A binder to this site on the Pseudomonas fimbrial protein faced a mixed chemical problem. The target's strands presented aliphatic and aromatic side chains that could be covered, along with backbone groups available for hydrogen bonding, while several acidic residues lay around the margins. Covering nonpolar surface is generally favorable, but a polar group that loses its water needs a replacement partner. The starting design was a 119-residue nanobody, numbered here sequentially along the chain, as is the target. Every effect on binding described below came from computation rather than experiment, as did every structure.

Target sequence: MAFDAYIQIDSIPGEALDEKYSKWIEVLGYDFGVSQSTSATASSAGGATSGRTSVTHFTFTKYLDSASCKLMEASCTGQHLKAVKLALCRAGGDKLKYFEIILEEVIIAEYSQSVDTGVPVEVVQLNYGRIKTTYTQQRRHDGSGGGNIAGGWDRIGNRK

Starting nanobody: QVQLQESGGGLVQAGGSLRLSCAASGIILNTLAIAWYRQTPGKQRERIAIIKQLGGIKYVDSVKGRFTISRDDAKNTMYLQMNSLIPEDTAVYYCNLLDLNGLRVTQFWGRGTQVTVSS

In the starting model, the binder's CDR2 loop made backbone hydrogen bonds from L54 and G56 to target F3, while its K52 and K58 formed salt bridges with target D4 and E26, respectively. Binder R47, I50 and L98 gathered around target Y63, and CDR3 residues L98 and V105 covered target V121. Framework residues Y37, R45 and W109 held the target loop running from D116 to V119. This design was the first lead.

In trial 1, K52R/G56L rendered the binder far less potent in the prediction. Binder K52 had paired with target D4 and rested against target L28, while G56 had bonded to the backbone of target F3. The variant could not be placed reliably, so its contacts were unknown. Arginine preserves charge but has a broader tip, and leucine adds bulk where two backbones approach closely. Either change might have been responsible.

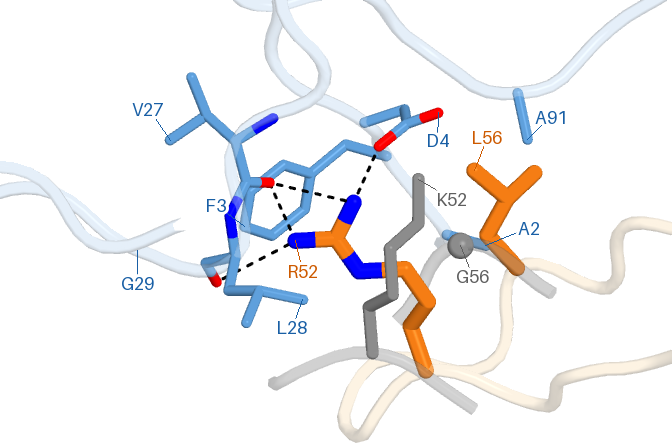
Binder changes K52R/G56L are shown near target F3, D4 and L28, with old side chains in gray, new ones in orange and target residues in blue. In every panel, a dashed line is a polar contact in that particular model; the text follows the consensus of the predictions, so the two can differ.

As far as predicted binding went, L54K/L100Q in trial 2 was severely detrimental. Binder L54 had lain against target F3, and L100 against target L28 and T61. No dependable pose emerged once both were replaced. Putting polar groups at largely nonpolar contacts probably carried a desolvation cost, although the trial could not apportion it.

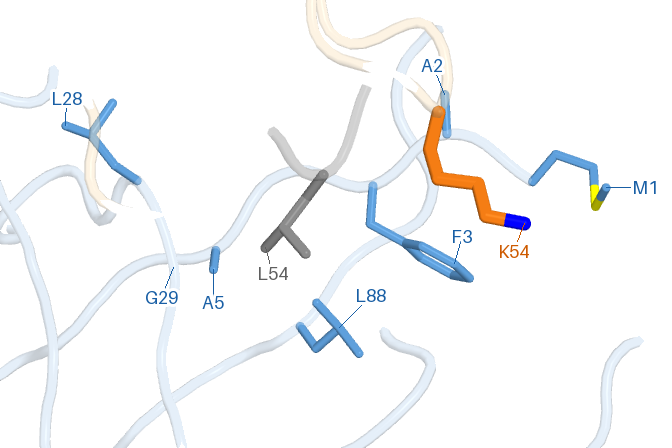
Binder L54K is overlaid on the earlier design's pose, near target F3, L28 and G29.

Had L54W/L103R from trial 3 been adopted, the target would be expected to be held much more weakly. The binder's leucines had contacted target F3 and Q125, respectively, and the variant's position was again uncertain. Tryptophan retained hydrophobicity but may have been too large beside the paired backbones. A penalty from the new arginine was also possible.

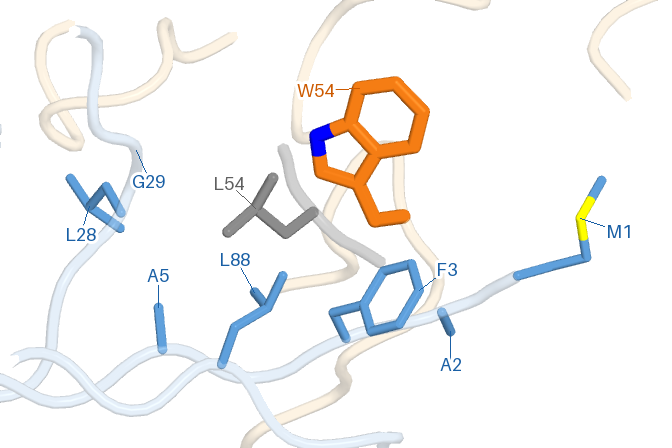
Binder L54W is superimposed on the earlier design's pose, beside target F3, A5 and L88.

In trial 4, L32M/Q107H likely favored complex formation, according to the model, and both changes were carried forward. Binder Q107 in CDR3 had only grazed target D116, V119 and V121. Histidine hydrogen-bonded to target S114 and settled against S114, D116 and V121, suggesting that a compact polar ring suited this boundary between strand and loop. Binder position 32, in CDR1, made no persistent target contact before or after. The contacts pointed toward histidine, but neither change was tested alone.

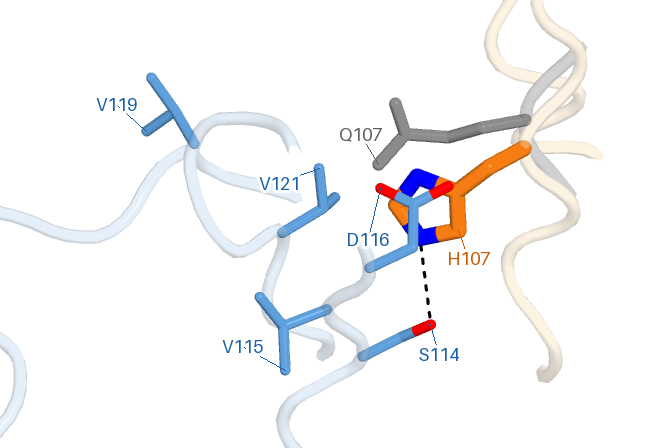
Binder Q107H is shown with target S114, D116 and V121.

The L54F/V105L mutant of trial 5 was predicted to bind far less avidly than the current lead. In that lead, binder L54 fitted against target F3 and G29, and V105 against target V121. The mutant yielded no trustworthy arrangement. Both replacements were hydrophobic but larger, so crowding at one or both sites was a reasonable inference.

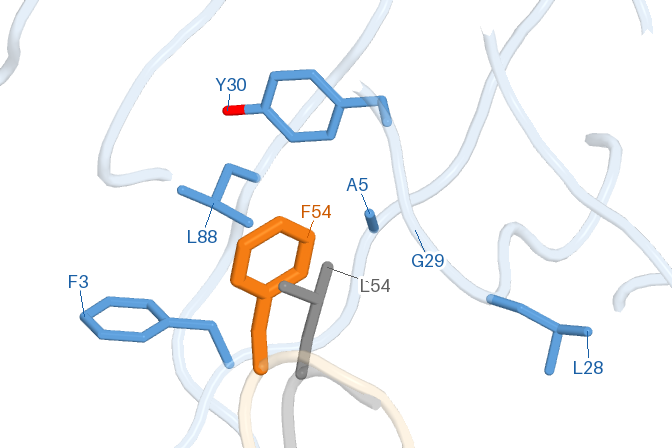
Binder L54F appears among target F3, G29 and Y30.

By the model's reckoning, the V105T variant of trial 6 was a much weaker binder than the current lead. Threonine still touched target V121, as valine had. Elsewhere, however, the hydrogen bonds from binder Y37 to the target V119 backbone and from binder H107 to target S114 disappeared, as did the contact of binder L54 with target G29. Threonine is close to valine in shape, so the probable difficulty was a hydroxyl beside a nonpolar surface, which may have disturbed how the whole binder sat.

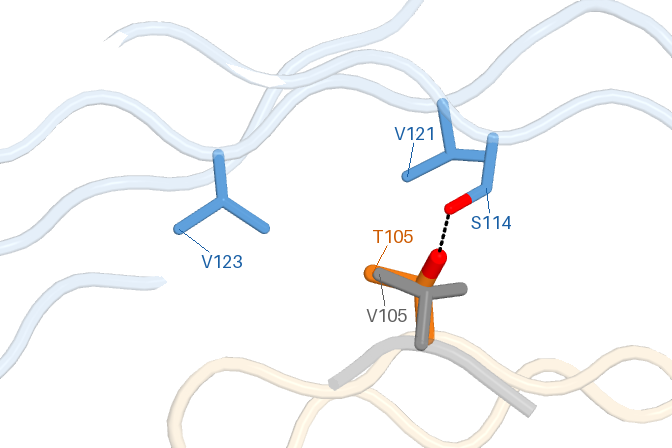
Binder V105T is shown beside target S114, V121 and V123.

In trial 7, G55V/G56K rendered the modelled binder far less potent. Binder G55 had brushed target A2 and F3, and G56 had supplied a backbone hydrogen bond to that phenylalanine. No reliable complex was obtained. Glycine allows close approaches and backbone angles that other residues resist, and this stretch of CDR2 may have depended on those freedoms.

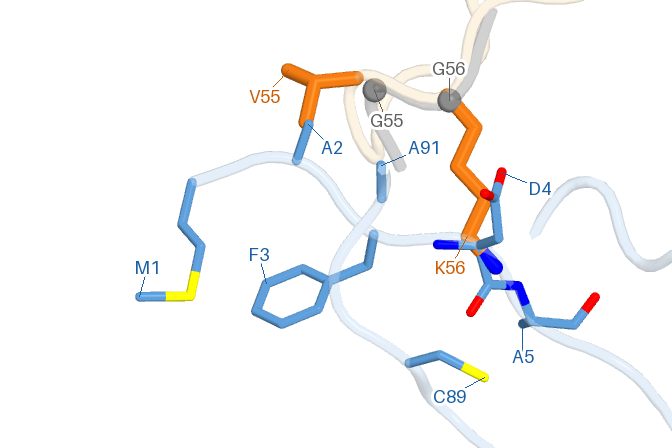
Binder changes G55V/G56K are laid onto the earlier design's pose, near target A2, F3 and D4.

For computed binding, K58Q/L103P in trial 8 was roughly neutral, and the current lead was retained. Binder position 58 exchanged its salt bridge with target E26 for a hydrogen bond to the same residue. At binder position 103, proline gave up leucine's contact with target Q125. Either the original interactions were dispensable or the two changes offset one another.

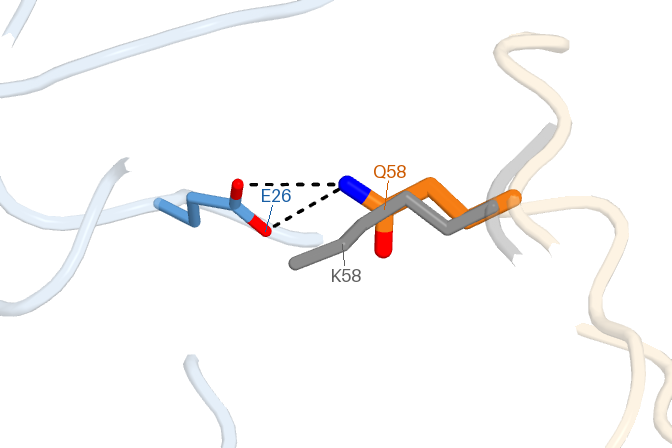
Binder K58Q is shown with target E26.

With L103G adopted in trial 9, the target was expected to be held more tightly, and this variant became the current lead. The binder's leucine had leaned on target Q125, whereas glycine only skimmed target V123. Those contacts did not explain the gain. Removing the side chain may have relieved strain in CDR3, a reminder that a visible contact need not be a useful one.

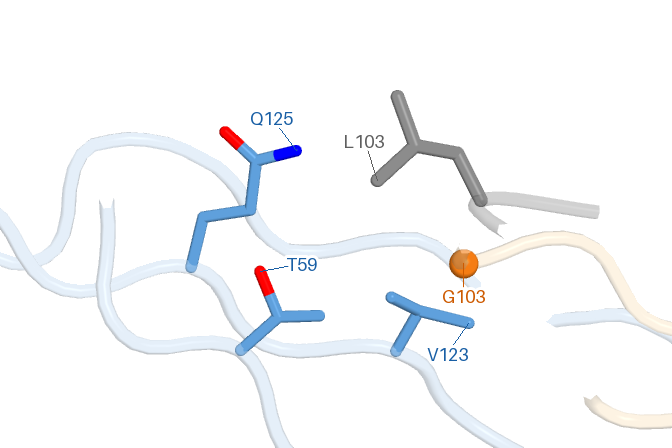
Binder L103G appears near target T59, V123 and Q125.

L98I, in trial 10, likely disfavored complex formation in the model. Like leucine, isoleucine contacted target Y63 and V121, and binder L100 even gained contact with target T61. The contacts therefore offered no clear cause. Moving the branch point closer to the backbone may have worsened the fit without changing the neighbors.

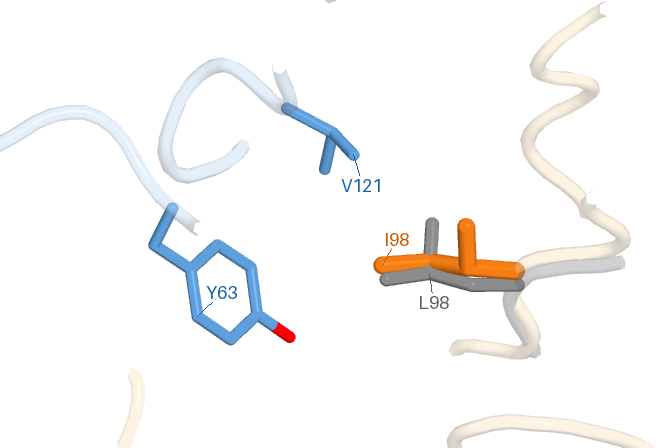
Binder L98I is shown against target Y63 and V121.

The L54G mutant of trial 11 was expected to bind less avidly than the current lead. Glycine preserved the backbone hydrogen bond to target F3 but surrendered the side-chain packing against target F3 and G29. Binder Q53 gained a backbone hydrogen bond to target L28, and binder L100 reached target T61. These additions apparently did not repay the loss of leucine's nonpolar surface.

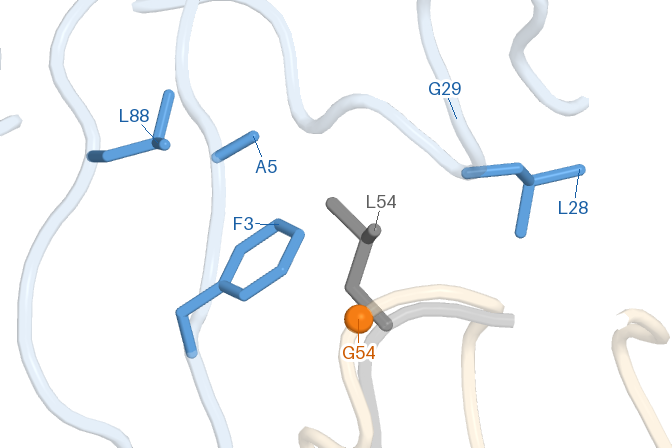
Binder L54G is shown with target F3, L28 and G29.

The model judged the L54G/L98I variant of trial 12 a far weaker binder than the current lead. Binder G54 again kept only its backbone bond to target F3, while I98 remained against target Y63 and V121. The contacts gained in trial 11 recurred, but binder L100 lost touch with target L28. Each change had been unfavorable alone, and their costs appeared to accumulate.

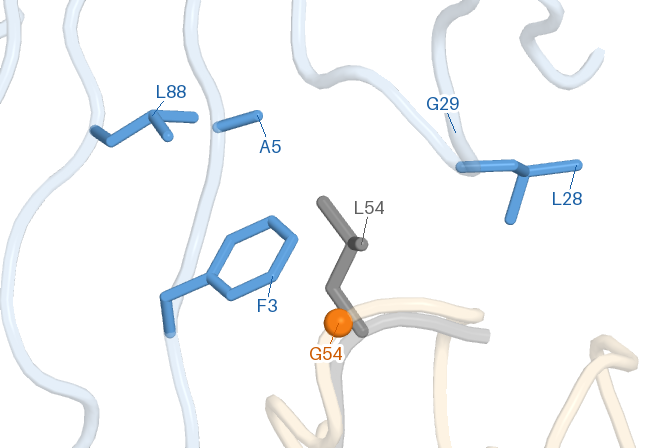
Binder L54G, from the L54G/L98I variant, appears near target F3, L28 and G29.

In trial 13, L54G/T106S left the binder less potent by prediction. Neither threonine nor serine at binder position 106 engaged the target consistently, and G54 again retained the backbone bond without leucine's packing. Binder Q53 bonded to target L28 and touched target G29, and binder L100 met target T61, while binder V105 lost contact with target S114. The result resembled L54G alone, giving no sign that serine compensated.

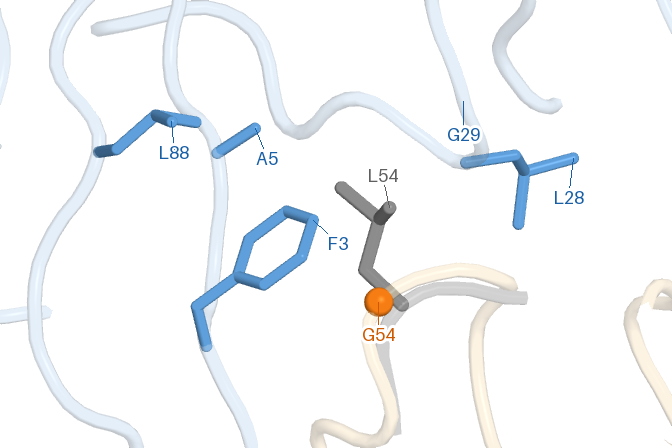
Binder L54G, from the L54G/T106S variant, is drawn with target F3, A5 and G29.

As far as modelled binding went, K58R/D99L in trial 14 was beneficial, and both changes entered the current lead. Binder K58 had paired with target E26. Arginine formed salt bridges with target D4, D18 and E26 and a hydrogen bond to target Y6, although it also approached the positive charge of target K95. Its broad guanidinium group seemed well suited to a cluster of acids.

Binder position 99 had no lasting target contact in either form, but losing its charge could have altered CDR3. Nearby, binder L100 left target L28, and binder H107 exchanged packing on target V121 for S114. Binder M32 and L54 gained contacts with target T61 and Y30, respectively, while binder R45 stopped packing against target T117. Arginine offered the more visible explanation, but its contribution was not isolated.

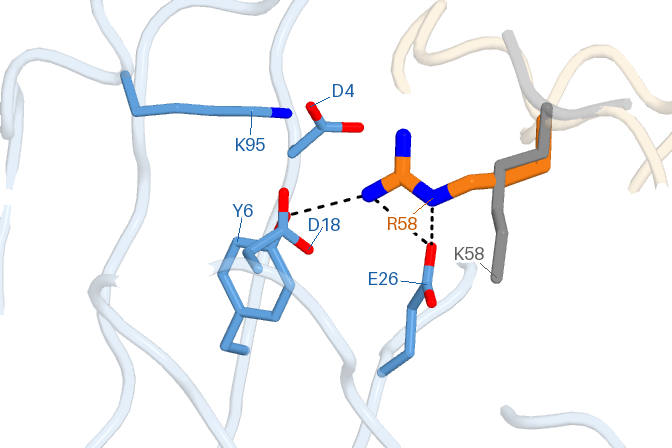
Binder K58R is shown among target D4, Y6, D18, E26 and K95.

Had L98E from trial 15 been adopted, the predicted hold on the target would have been far weaker. Glutamate hydrogen-bonded to target Y63 but lost leucine's packing against target Y63 and V121. The binder shifted, separating its M32 from target T61 and its Y37 from target G118 and the V119 backbone. The new hydrogen bond was probably poor compensation for placing a carboxylate on a hydrophobic patch.

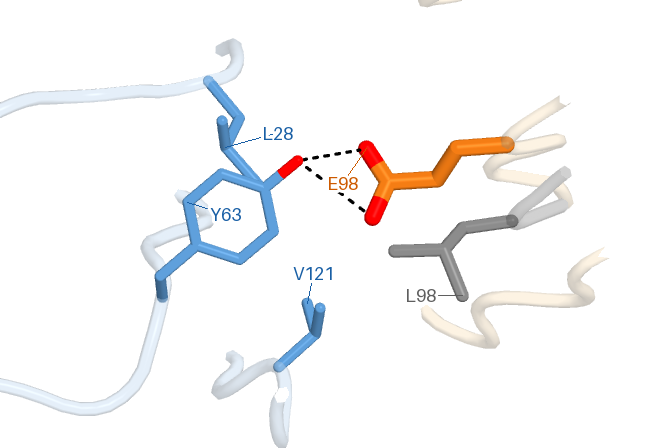
Binder L98E appears with target L28, Y63 and V121.

In trial 16, the calculation indicated that G55L strongly disfavored complex formation. The binder's glycine had made only glancing contact with target A2 and F3, yet the leucine variant had no credible pose. This single change suggested that the position mattered for its small size or backbone flexibility, consistent with trial 7.

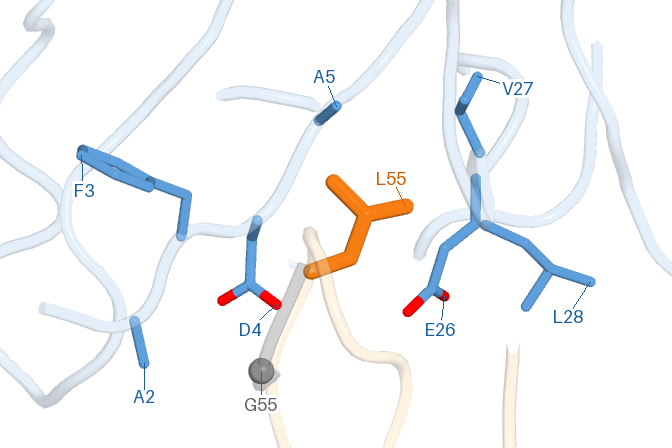
Binder L55, from G55L, is overlaid on the earlier design's pose, near target A2, F3 and D4.

The R58Y mutant of trial 17 was predicted to bind much less avidly than the current lead. Binder R58 had engaged target D4, Y6, D18 and E26, and the tyrosine variant could not be positioned with confidence. Tyrosine can donate a hydrogen bond but offers the acids no positive charge. Because neutral glutamine had been tolerated in trial 8, albeit with another change and in an earlier lead, the ring's bulk may also have mattered.

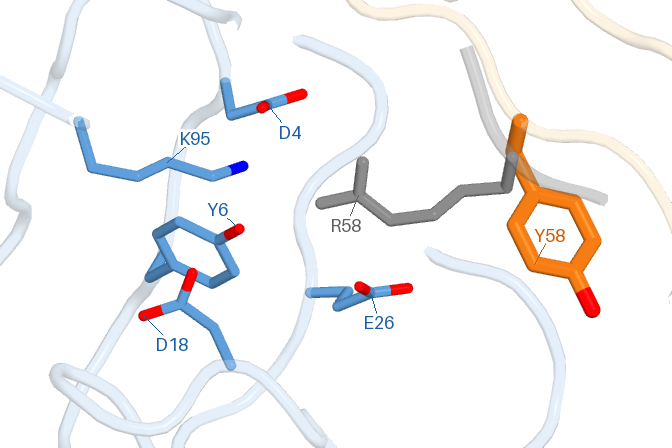
Binder R58Y is shown near target D4, Y6, D18 and E26.

The best design overall was therefore the one from trial 14, carrying L32M/K58R/D99L/L103G/Q107H. It was predicted to bind far better than the starting nanobody, and its interface was modelled with confidence.

Final nanobody: QVQLQESGGGLVQAGGSLRLSCAASGIILNTMAIAWYRQTPGKQRERIAIIKQLGGIRYVDSVKGRFTISRDDAKNTMYLQMNSLIPEDTAVYYCNLLLLNGGRVTHFWGRGTQVTVSS

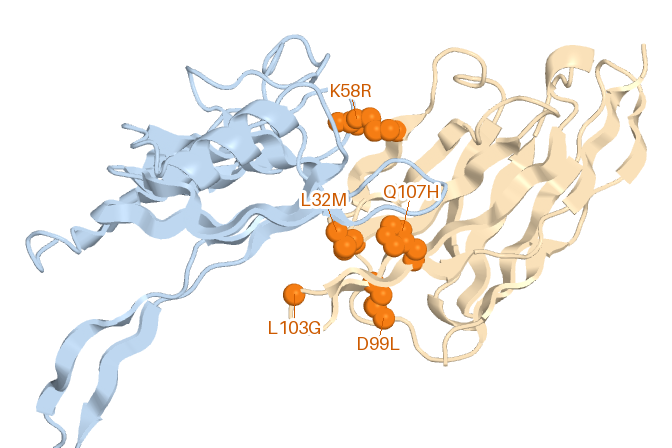
The whole final complex is shown with the target in pale blue, the binder in pale orange and the side chains that differ from the start as orange spheres.

The predictions favored a binder whose CDR2 backbone paired with target F3, with leucine at binder position 54 covering target F3, G29 and Y30, and glycines at binder positions 55 and 56. Around that pairing, they favored positive charge facing the target's acids, supplied by binder K52 and R58. The patch formed by target Y63 and V121 was best served by leucine at binder position 98, with binder R47, I50 and M32 alongside. Elsewhere in CDR3, valine was preferred to threonine at 105, and glycine to leucine at 103. Binder H107 and framework residues Y37, R45 and W109 held the target from S114 to V119, although those framework positions were never varied. Support for M32 with H107, and for R58 with L99, applied only to the pairs.

The predictions argued against removing the binder's side chain at 54, adding bulk at 55, placing tyrosine at 58, changing the branching or adding a negative charge at 98, and introducing a hydroxyl at 105. Aromatic or charged replacements at 54 and larger residues at 56 also fared poorly, though always alongside other changes. Overall, the modelled target preferred closely fitted aliphatic side chains on its nonpolar surface, basic ones at its acidic margin and an unobstructed approach to its backbone.